The target is a small secreted protein from Hypocreales: MQFSKILFALAATASAAPLAAREPDWIIQGLSRTCDAQDTSCTWNFSINDQQSEPTGCVYEVHAAGGQPASRSNGGPVTCGPYTVTSGWSGQFGEGAGFTTFAVHDYARNEIGYPAFTDSEVAAGNVPDKAFHVEKTN

The starting binder is an antibody Fv: VH: QITLKESGPTLVKPTQTLTLTCTFSGFSLDAATTAVSWIRQPPGKALEWLASIGFDDRKANNPSLKSRLTVTKDTSKNQVVLTMTNMDPVDTATYYCARSLHLVLIFDGLDVWGQGTLVTVSS VL: DIQMTQSPSSLSTSVGDRVTITCRASQGISNDLAWYQQKPGKAPKLLIYAASRLQSGVASRFSGSGSGTDFTFTISSLQPEDVATYFCQQMTRAPWTFGQGTKLEIK

A model of the two together, with the target as the first chain:
């Protein structure tokens, strides 16, 4: 795994970057998650729009692991066009305040962003498109 | 460079409300992976987590303090504010604010801390 | 609530010695455990996160291992500047909890 904060390659150094430079936002579009009735498998479906090219579709499954249901389990890595995508669920704010964060990494451009969605947003459906900050990994 | 600094009164009387402000720079609470937490340490004792606040209105308070705590943020000012009601001498401690990142698959801990501010509660 | 129990509570050893501190969680926390160093009058400093990952800028003599409930922190060769109190912490679920600390001294 390559996702330390510098993430790896990422990892080496992201931690101390000044706030001086901003990359253009990317947009997660049409996000949905469908889980089976036993919560043993969930499928994420969305597009990534870098606002410079056609949106890139991304579809992948997450499976229950480590004693957690699939809806509270990590997913990826998966390749979606130029992007490598992983997801992680967090309960750090307590029960009822769970959320999933995605790492959307374009290794060729050394760019990464971390869109996040709450369990409540996902359960409500019709998730609005979400712009998110992109930063350089080097 | 990432920094956090606590500010507020250093002496509070019993029953008063404490308000502490954490002013930070070098990162934003707009990012879903970022949270700011309040931690206190009574002299010579263990650290105690008080509250955290992150993206949107994601927040949690330590339940042992029974709603005495309110945490809020002003992302335009890079500030997080802790309010703690009904102060008592047992609440005398150094109060820290600290940042955490939740990157996918990795919990980074509290990677940057303020210097802390000692708050004494006495008559 | 998840209790974090550290052992030993204090430790005195010589420069160059290997130091081992343990931390036990009352419930499984996977690898969501951090180790901190705190010197008198200073804020804690993160050394290890995710049980075994070294924070950027931290000396390689520090390491961590374990998962689930049993965790170990190691200094491979104690240096004079390592005199401090060391704490473990879980972040799996609020309330986030810390161990009581291990005070490390040089003989």
């Amino acid at each position: 795994m390559q996702f330390s904060k510098i993430l790896f390659a990422l990892a080496a150094t992201a931690s101390a970057a000044p706030l001086a430079a901003r990359e253009p936002d990317w947009i997660i579009q049409g996000l949905s998650r469908t889980c089976d009735a036993q919560d043993t498998s969930c499928t994420w479906n969305f597009s990534i729009n870098d606002q410079q090219s056609e949106p890139t579709g991304c579809v992948y499954e997450v499976h229950a692991a480590g004693g957690q249901p699939a809806s509270r389990s990590n997913g990826g890595p998966v390749t979606c066009g130029p992007y490598t995508v992983t997801s992680g669920w967090s309960g750090q704010f307590g029960e009822g305040a769970g959320f999933t964060t995605f790492a959307v990494h374009d290794y060729a451009r050394n760019e990464i962003g971390y869109p996040a969605f709450t369990d409540s947003e996902v359960a409500a459906g019709n998730v609005p498109d979400k712009a998110f900050h992109v930063e350089k990994t080097n | 460079q990432i920094t956090l600094k606590e500010s507020g009164p250093t002496l509070v009387k019993p029953t008063q409300t404490l308000t502490l402000t954490c002013t930070f720079s070098g990162f934003s609470l707009d990012a879903a992976t970022t949270a700011v937490s309040w931690i206190r340490q009574p002299p010579g004792k263990a650290l105690e987590w008080l509250a955290s606040i992150g993206f949107d209105d994601r927040k949690a308070n330590n339940p042992s303090l029974k709603s005495r705590l309110t945490v809020t943020k002003d992302t335009s000012k890079n500030q997080v504010v802790l309010t703690m009601t009904n102060m008592d001498p047992v609440d005398t401690a150094t109060y820290y604010c600290a940042r955490s990142l939740h990157l996918v698959l990795i919990f980074d801990g509290l990677d940057v801390w303020g210097q802390g501010t000692l708050v004494t509660v006495s008559s | 609530d998840i209790q974090m129990t550290q052992s030993p509570s204090s430790l005195s050893t010589s420069v160059g010695d290997r130091v081992t501190i343990t931390c036990r969680a009352s419930q499984g926390i996977s690898n969501d455990l951090a180790w901190y160093q705190q010197k008198p009058g200073k804020a804690p400093k993160l050394l290890i996160y995710a049980a075994s990952r070294l924070q950027s800028g931290v000396a390689s003599r520090f390491s961590g291992s374990g998962s689930g409930t049993d965790f170990t922190f190691t200094i491979s060769s104690l240096q004079p500047e390592d005199v401090a109190t060391y704490f473990c912490q879980q972040m799996t679920r609020a309330p986030w909890t810390f161990g009581q600390g291990t005070k490390l001294e040089i003989k």

The site lies on the target's strands at Thr86 to Ser90, Phe99 to Ala103, and Ala116 and Thr118, bordered by loops carrying Gln92, Phe93 and Tyr114. Binder residues are always marked VH or VL and numbered sequentially along each chain; unmarked residues are the target's. All structures and outcomes here come from prediction, not measurement. Each step is made on, and compared with, the current lead, the best design so far.

Q: How does tryptophan in place of VH Arg58 compare with the starting design?

A: It falls short in predicted affinity. The arginine, in CDR-H2, rests against Phe93 and Thr118. The variant cannot be placed reliably on the target, so it is only a guess that the rigid ring fits poorly there.

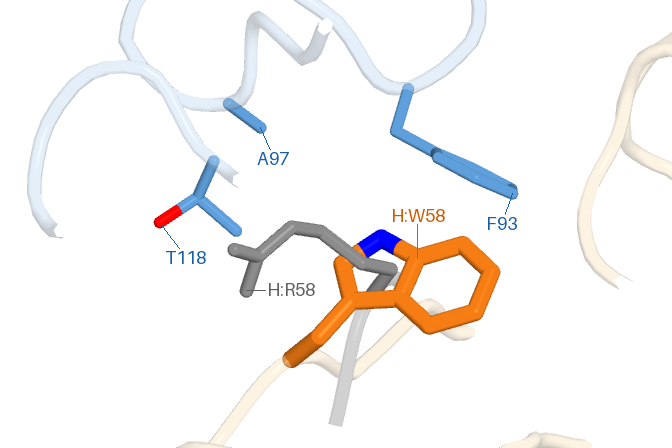
Tryptophan in place of VH Arg58 near Phe93, Ala97 and Thr118, with the old side chain gray, the new one orange and target residues blue. Throughout, dashed lines are the polar contacts of just the one model drawn; the text follows the consensus of the predictions, so the two can differ.

Q: With leucine in place of VH Thr33 and isoleucine in place of VH Ala60, does the binder attach better?

A: No, it is predicted to attach less well. The threonine touches Tyr114 and the alanine Phe93. Larger side chains may crowd these spots, but the variant's pose is uncertain and neither change is tested alone.

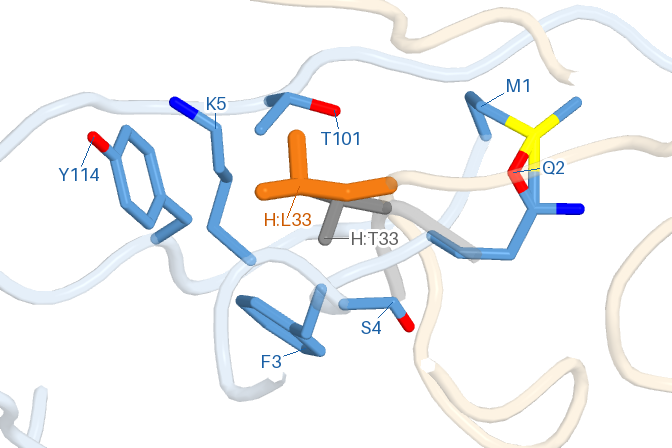
Leucine in place of VH Thr33, with Thr101, Tyr114 and Met1 to Lys5.

Q: Would the variant with lysine in place of VH Leu101 bind the target better or worse than the current lead?

A: Neither; predicted binding is about the same. Neither side chain keeps in contact with the target from this CDR-H3 position, which may be why the added charge matters little. The leucine stays.

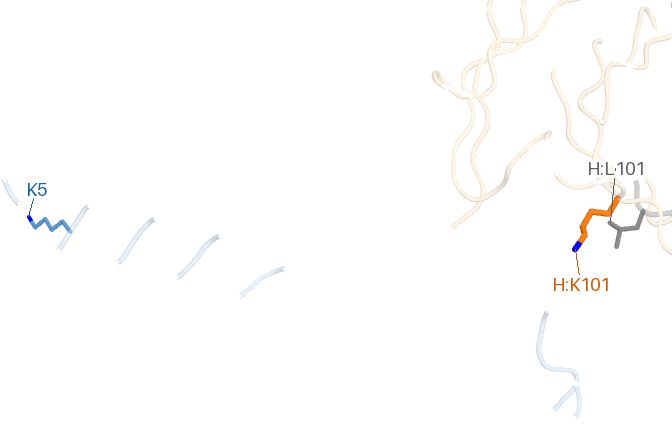
Lysine in place of VH Leu101, with the target's Lys5.

Q: Is leucine in place of VH Ile106, with aspartate in place of VL Tyr49, bad news for binding?

A: No, the prediction is neutral, and neither change is kept. The isoleucine's packing against Phe3 and Phe8 disappears, as does the framework tyrosine's faint touch on Lys5, and the replacements find no lasting partners. This suggests that these contacts with the target's N-terminus contribute little.

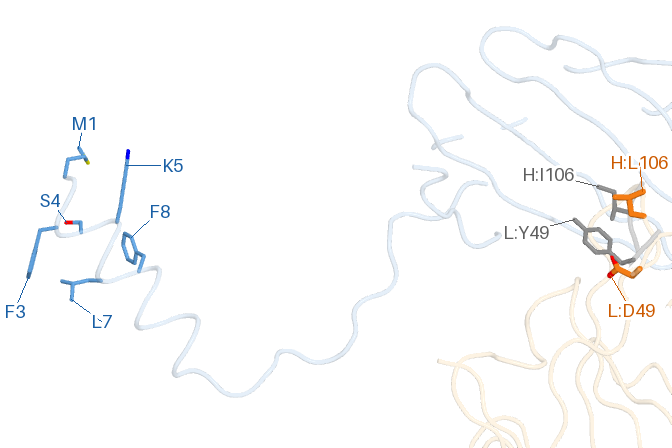
Leucine in place of VH Ile106 and aspartate in place of VL Tyr49, with Phe3, Lys5 and Phe8.

Q: Which way does histidine in place of VH Phe55 shift affinity?

A: Downward; predicted affinity drops. The phenylalanine only grazes Ala116, and the variant has no dependable pose. A smaller, more polar ring may be a poorer partner for that methyl group.

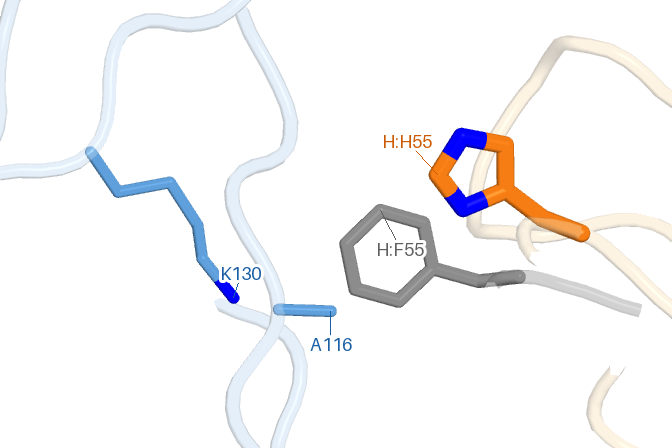
Histidine in place of VH Phe55, with Ala116 and Lys130.

Q: How does glutamate in place of VH Asp111 measure up to the current lead?

A: It is predicted to fall short. The aspartate just brushes Lys5, and glutamate keeps its charge while adding a methylene. With no reliable model of the new complex, the contacts leave the loss unexplained.

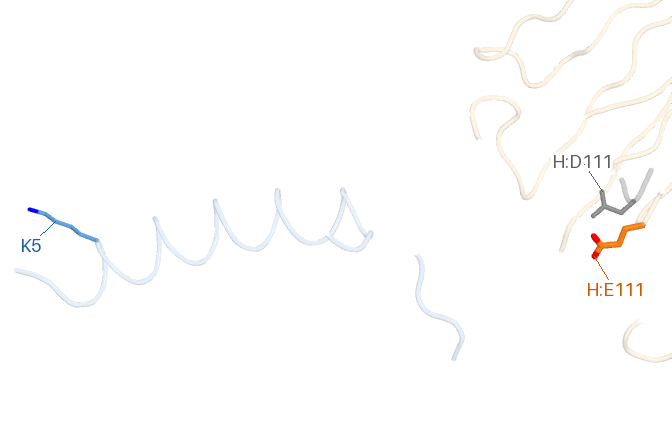
Glutamate in place of VH Asp111, with Lys5.

Q: Does the binder attach better with glycine in place of VH Val104?

A: Yes, it is predicted to attach far better, and this becomes the current lead. Valine lies against Thr86, Ser87, Thr101, Phe102 and Ala103. With glycine the binder shifts, and the glycine's backbone hydrogen-bonds to Thr101 and the backbone of Gly88. VH His102 also settles against Gly88 and bonds to Thr101 through its backbone and side chain. Removing the side chain apparently lets CDR-H3 get close enough to the strands to hydrogen-bond.

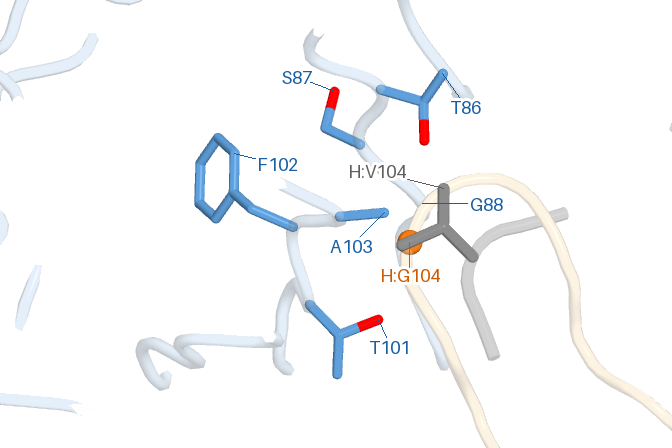
Glycine in place of VH Val104, with Thr86 to Gly88 and Thr101 to Ala103.

Q: Would a variant with methionine in place of VH Arg58 bind better or worse?

A: Worse, by prediction. Methionine still meets Phe93 and Ala97, but gives up Thr118 and the hydrogen bond to Ala97's backbone. VH Gly104 also trades its bonds to Gly88 and Thr101 for bonding to Thr86, so part of the cost may lie in CDR-H3.

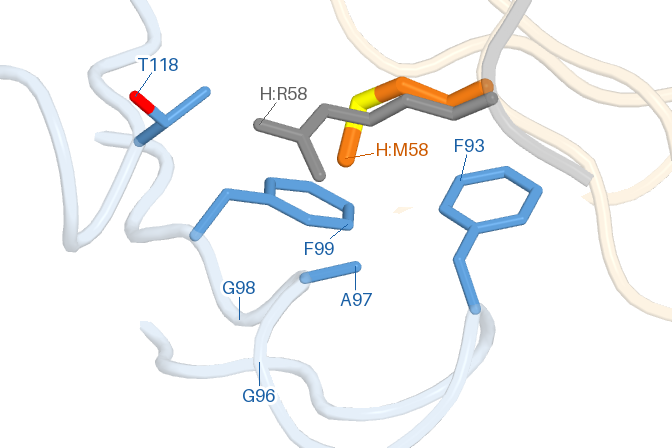
Methionine in place of VH Arg58, with Phe93, Ala97, Phe99 and Thr118.

Q: Is glycine in place of VH Thr33, with lysine in place of VH Leu101, bad news?

A: No, good news: predicted binding rises, and both changes are carried forward. The threonine's contact with Tyr114 gives way to a light touch on Phe99 and Thr101, while VH Phe55 closes onto Ala116 and VH His102 onto Phe99. The lysine has no steady partner and was neutral alone in the starting design, so the glycine is the likelier cause, perhaps by making room.

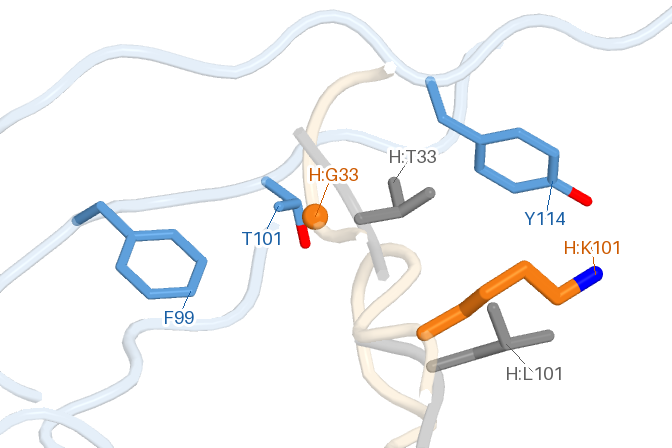
Glycine in place of VH Thr33 and lysine in place of VH Leu101, with Phe99, Thr101 and Tyr114.

Q: In which direction does leucine in place of VH Phe55 move affinity?

A: Downward; predicted affinity drops sharply. The phenylalanine sits against Phe99 and Ala116, whereas leucine holds neither, and VH Arg58 slips off Ala97 and Thr118. Hydrophobicity alone seems insufficient without the ring's reach and flat face.

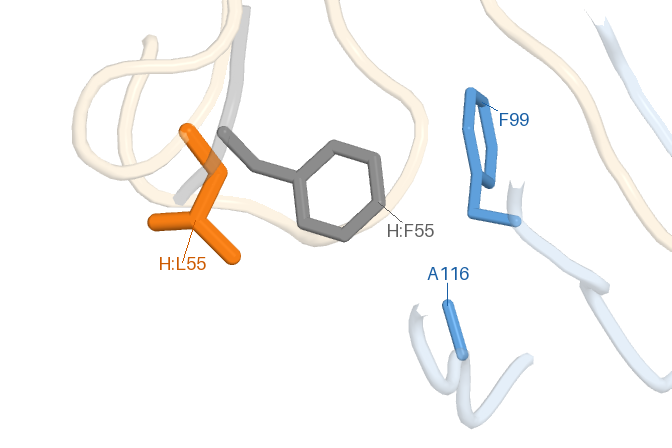
Leucine in place of VH Phe55, with Phe99 and Ala116.

Q: How does alanine in place of VH Gly54, with threonine in place of VH Phe55, compare with the current lead?

A: It falls far short in the prediction. Alanine makes fuller contact with Phe93, but threonine abandons Phe99 and Ala116. The binder moves, and VH His102 leaves Gly88 and Ser90. Losing the ring is a plausible cause, though the alanine's share cannot be separated.

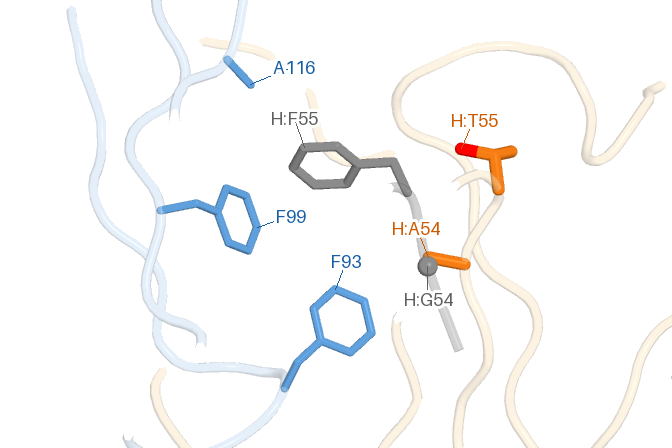
Alanine in place of VH Gly54 and threonine in place of VH Phe55, with Phe93, Phe99 and Ala116.

Q: Does histidine in place of VH Gly104 help the binder attach?

A: No, it is expected to attach far less well. The histidine reaches Ala103 and Tyr114, but the glycine's backbone bond to Thr101 is gone. VH His102 loses its own backbone bond there, along with its packing against Gly88 and Phe99. As with valine, a side chain here probably props the loop away from the strands.

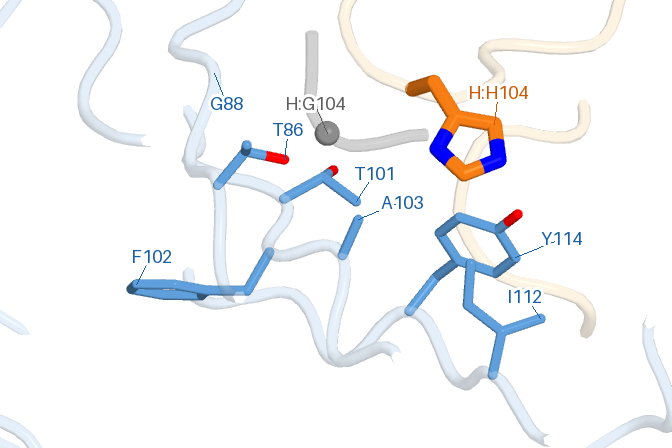
Histidine in place of VH Gly104, with Gly88, Thr101, Ala103 and Tyr114.

Q: Would binding be better or worse with threonine in place of VH His102?

A: Far worse, as modelled. Histidine lies across Gly88, Ser90 and Phe99 while hydrogen-bonding to Thr101. Threonine bonds to Gln92 instead, and VH Gly104 also loses its bond to Thr101. The short side chain seems unable to combine packing and bonding as the ring does.

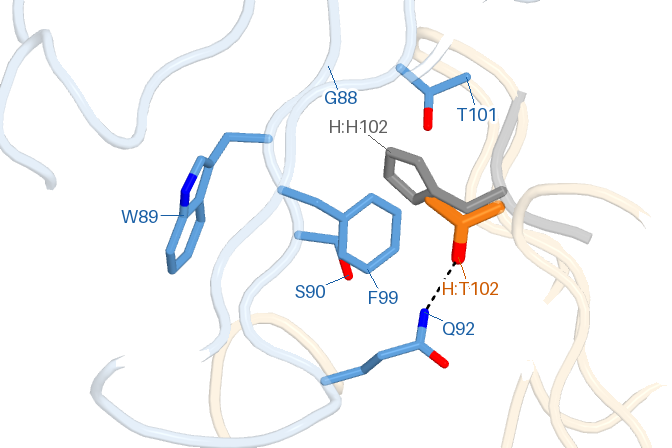
Threonine in place of VH His102, with Gly88, Ser90, Gln92, Phe99 and Thr101.

Q: Is glutamine in place of VL Met91 bad news for binding?

A: Yes, predicted binding suffers. Either side chain only skims Gln92. VL Thr92 gains a backbone hydrogen bond with that residue while VH Phe107 loses its packing there, a trade that does not clearly explain the decline.

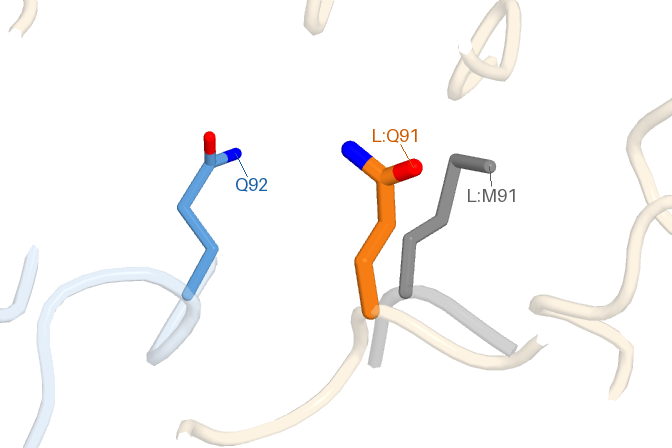
Glutamine in place of VL Met91, with the target's Gln92.

Q: Which way does affinity go with phenylalanine in place of VL Trp96?

A: Downward; computed affinity drops steeply. Both rings press against Gln92, but phenylalanine lacks the indole NH that bonds to its backbone. VH Ser52 also parts from Phe93. That hydrogen bond probably helps seat the target's loop.

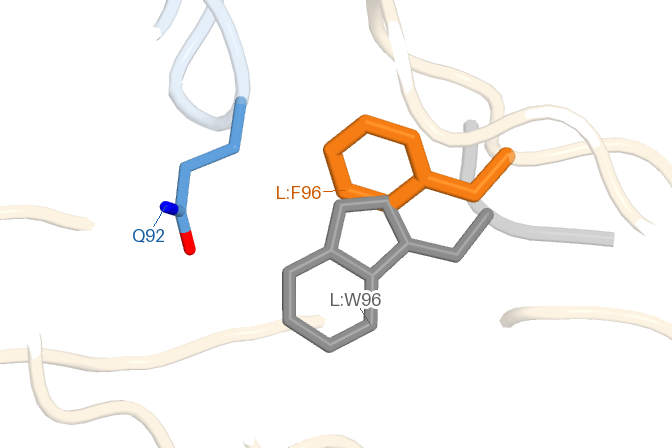
Phenylalanine in place of VL Trp96, with Gln92.

Q: How does serine in place of VH Arg58, with glutamine in place of VH His102, fare against the current lead?

A: Its predicted affinity falls far short. Serine keeps Phe93 but misses Ala97 and Thr118. Glutamine retains Ser90, Phe99 and the backbone bond to Thr101, yet loses Gly88 and the side-chain bond, and VH Gly104 no longer bonds to Thr101. Either change, or both, could be responsible.

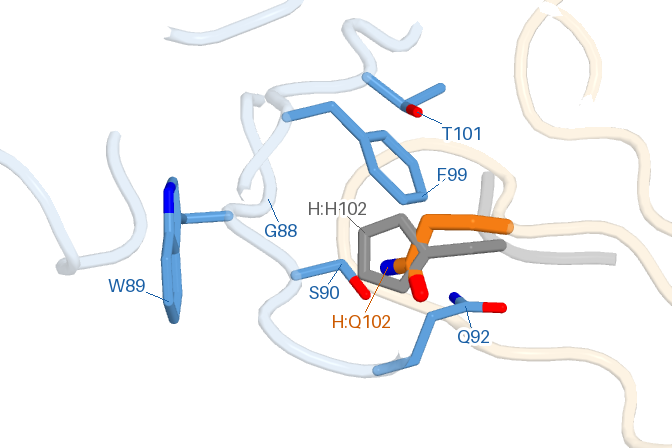
Glutamine in place of VH His102, with Gly88, Ser90, Phe99 and Thr101.

Q: With leucine in place of VH Arg58, does the binder attach better than before?

A: Yes, it is predicted to attach better, and the change is kept. Leucine preserves the contacts with Phe93, Ala97 and Thr118 and adds Phe99. Its compact, branched shape may suit this largely nonpolar patch. Methionine and tryptophan did worse, albeit in earlier leads, so shape seems to matter as well as hydrophobicity.

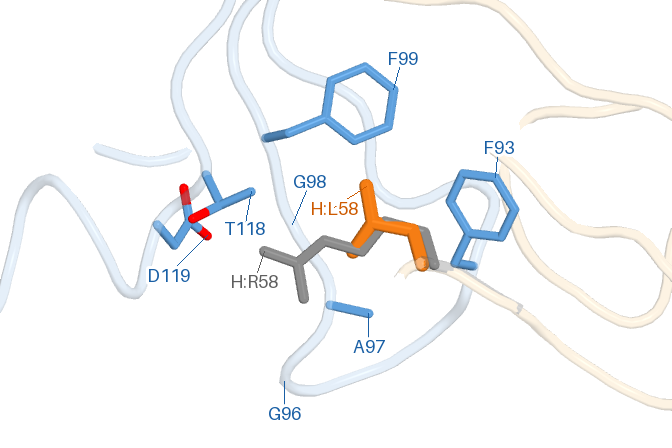
Leucine in place of VH Arg58, with Phe93, Ala97, Phe99 and Thr118.

The best design overall has glycine in place of VH Thr33 and VH Val104, leucine in place of VH Arg58, and lysine in place of VH Leu101. Its interface is confidently modelled, and it is predicted to bind far better than the start.

Its sequence is: VH: QITLKESGPTLVKPTQTLTLTCTFSGFSLDAAGTAVSWIRQPPGKALEWLASIGFDDLKANNPSLKSRLTVTKDTSKNQVVLTMTNMDPVDTATYYCARSKHLGLIFDGLDVWGQGTLVTVSS VL: DIQMTQSPSSLSTSVGDRVTITCRASQGISNDLAWYQQKPGKAPKLLIYAASRLQSGVASRFSGSGSGTDFTFTISSLQPEDVATYFCQQMTRAPWTFGQGTKLEIK

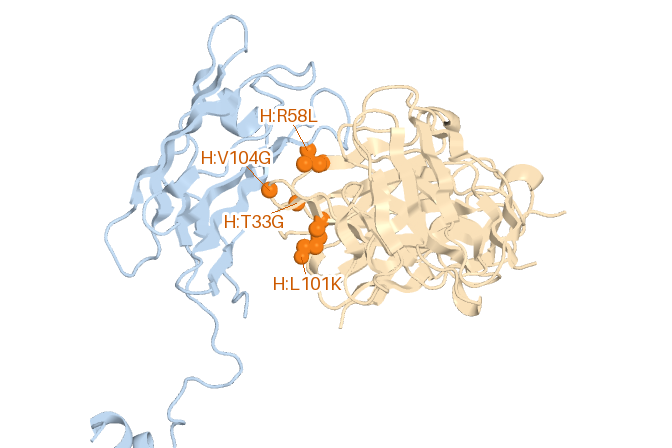
The whole final complex, with the target pale blue, the binder pale orange and side chains that differ from the start as orange spheres.

The predictions favor a binder whose CDR-H3 lies close against the target's strands. That means glycine at VH 104 and histidine at VH 102, both hydrogen-bonding to Thr101, probably helped by glycine at VH 33. On the patch around Phe93, Phe99 and Ala116, they favor phenylalanine at VH 55 and a compact, branched leucine at VH 58. At Gln92 they favor tryptophan at VL 96, which both packs and donates a hydrogen bond, alongside backbone bonds from VL Thr92 and VL Ala94. VH 101 accepts leucine or lysine, and packing against the target's N-terminus appears dispensable.

They weigh against bulk at VH 104, smaller or more polar residues at VH 55, replacing the histidine at VH 102, and a ring with no donor at VL 96. Tryptophan or methionine at VH 58, glutamate at VH 111 and glutamine at VL 91 are also predicted to weaken binding.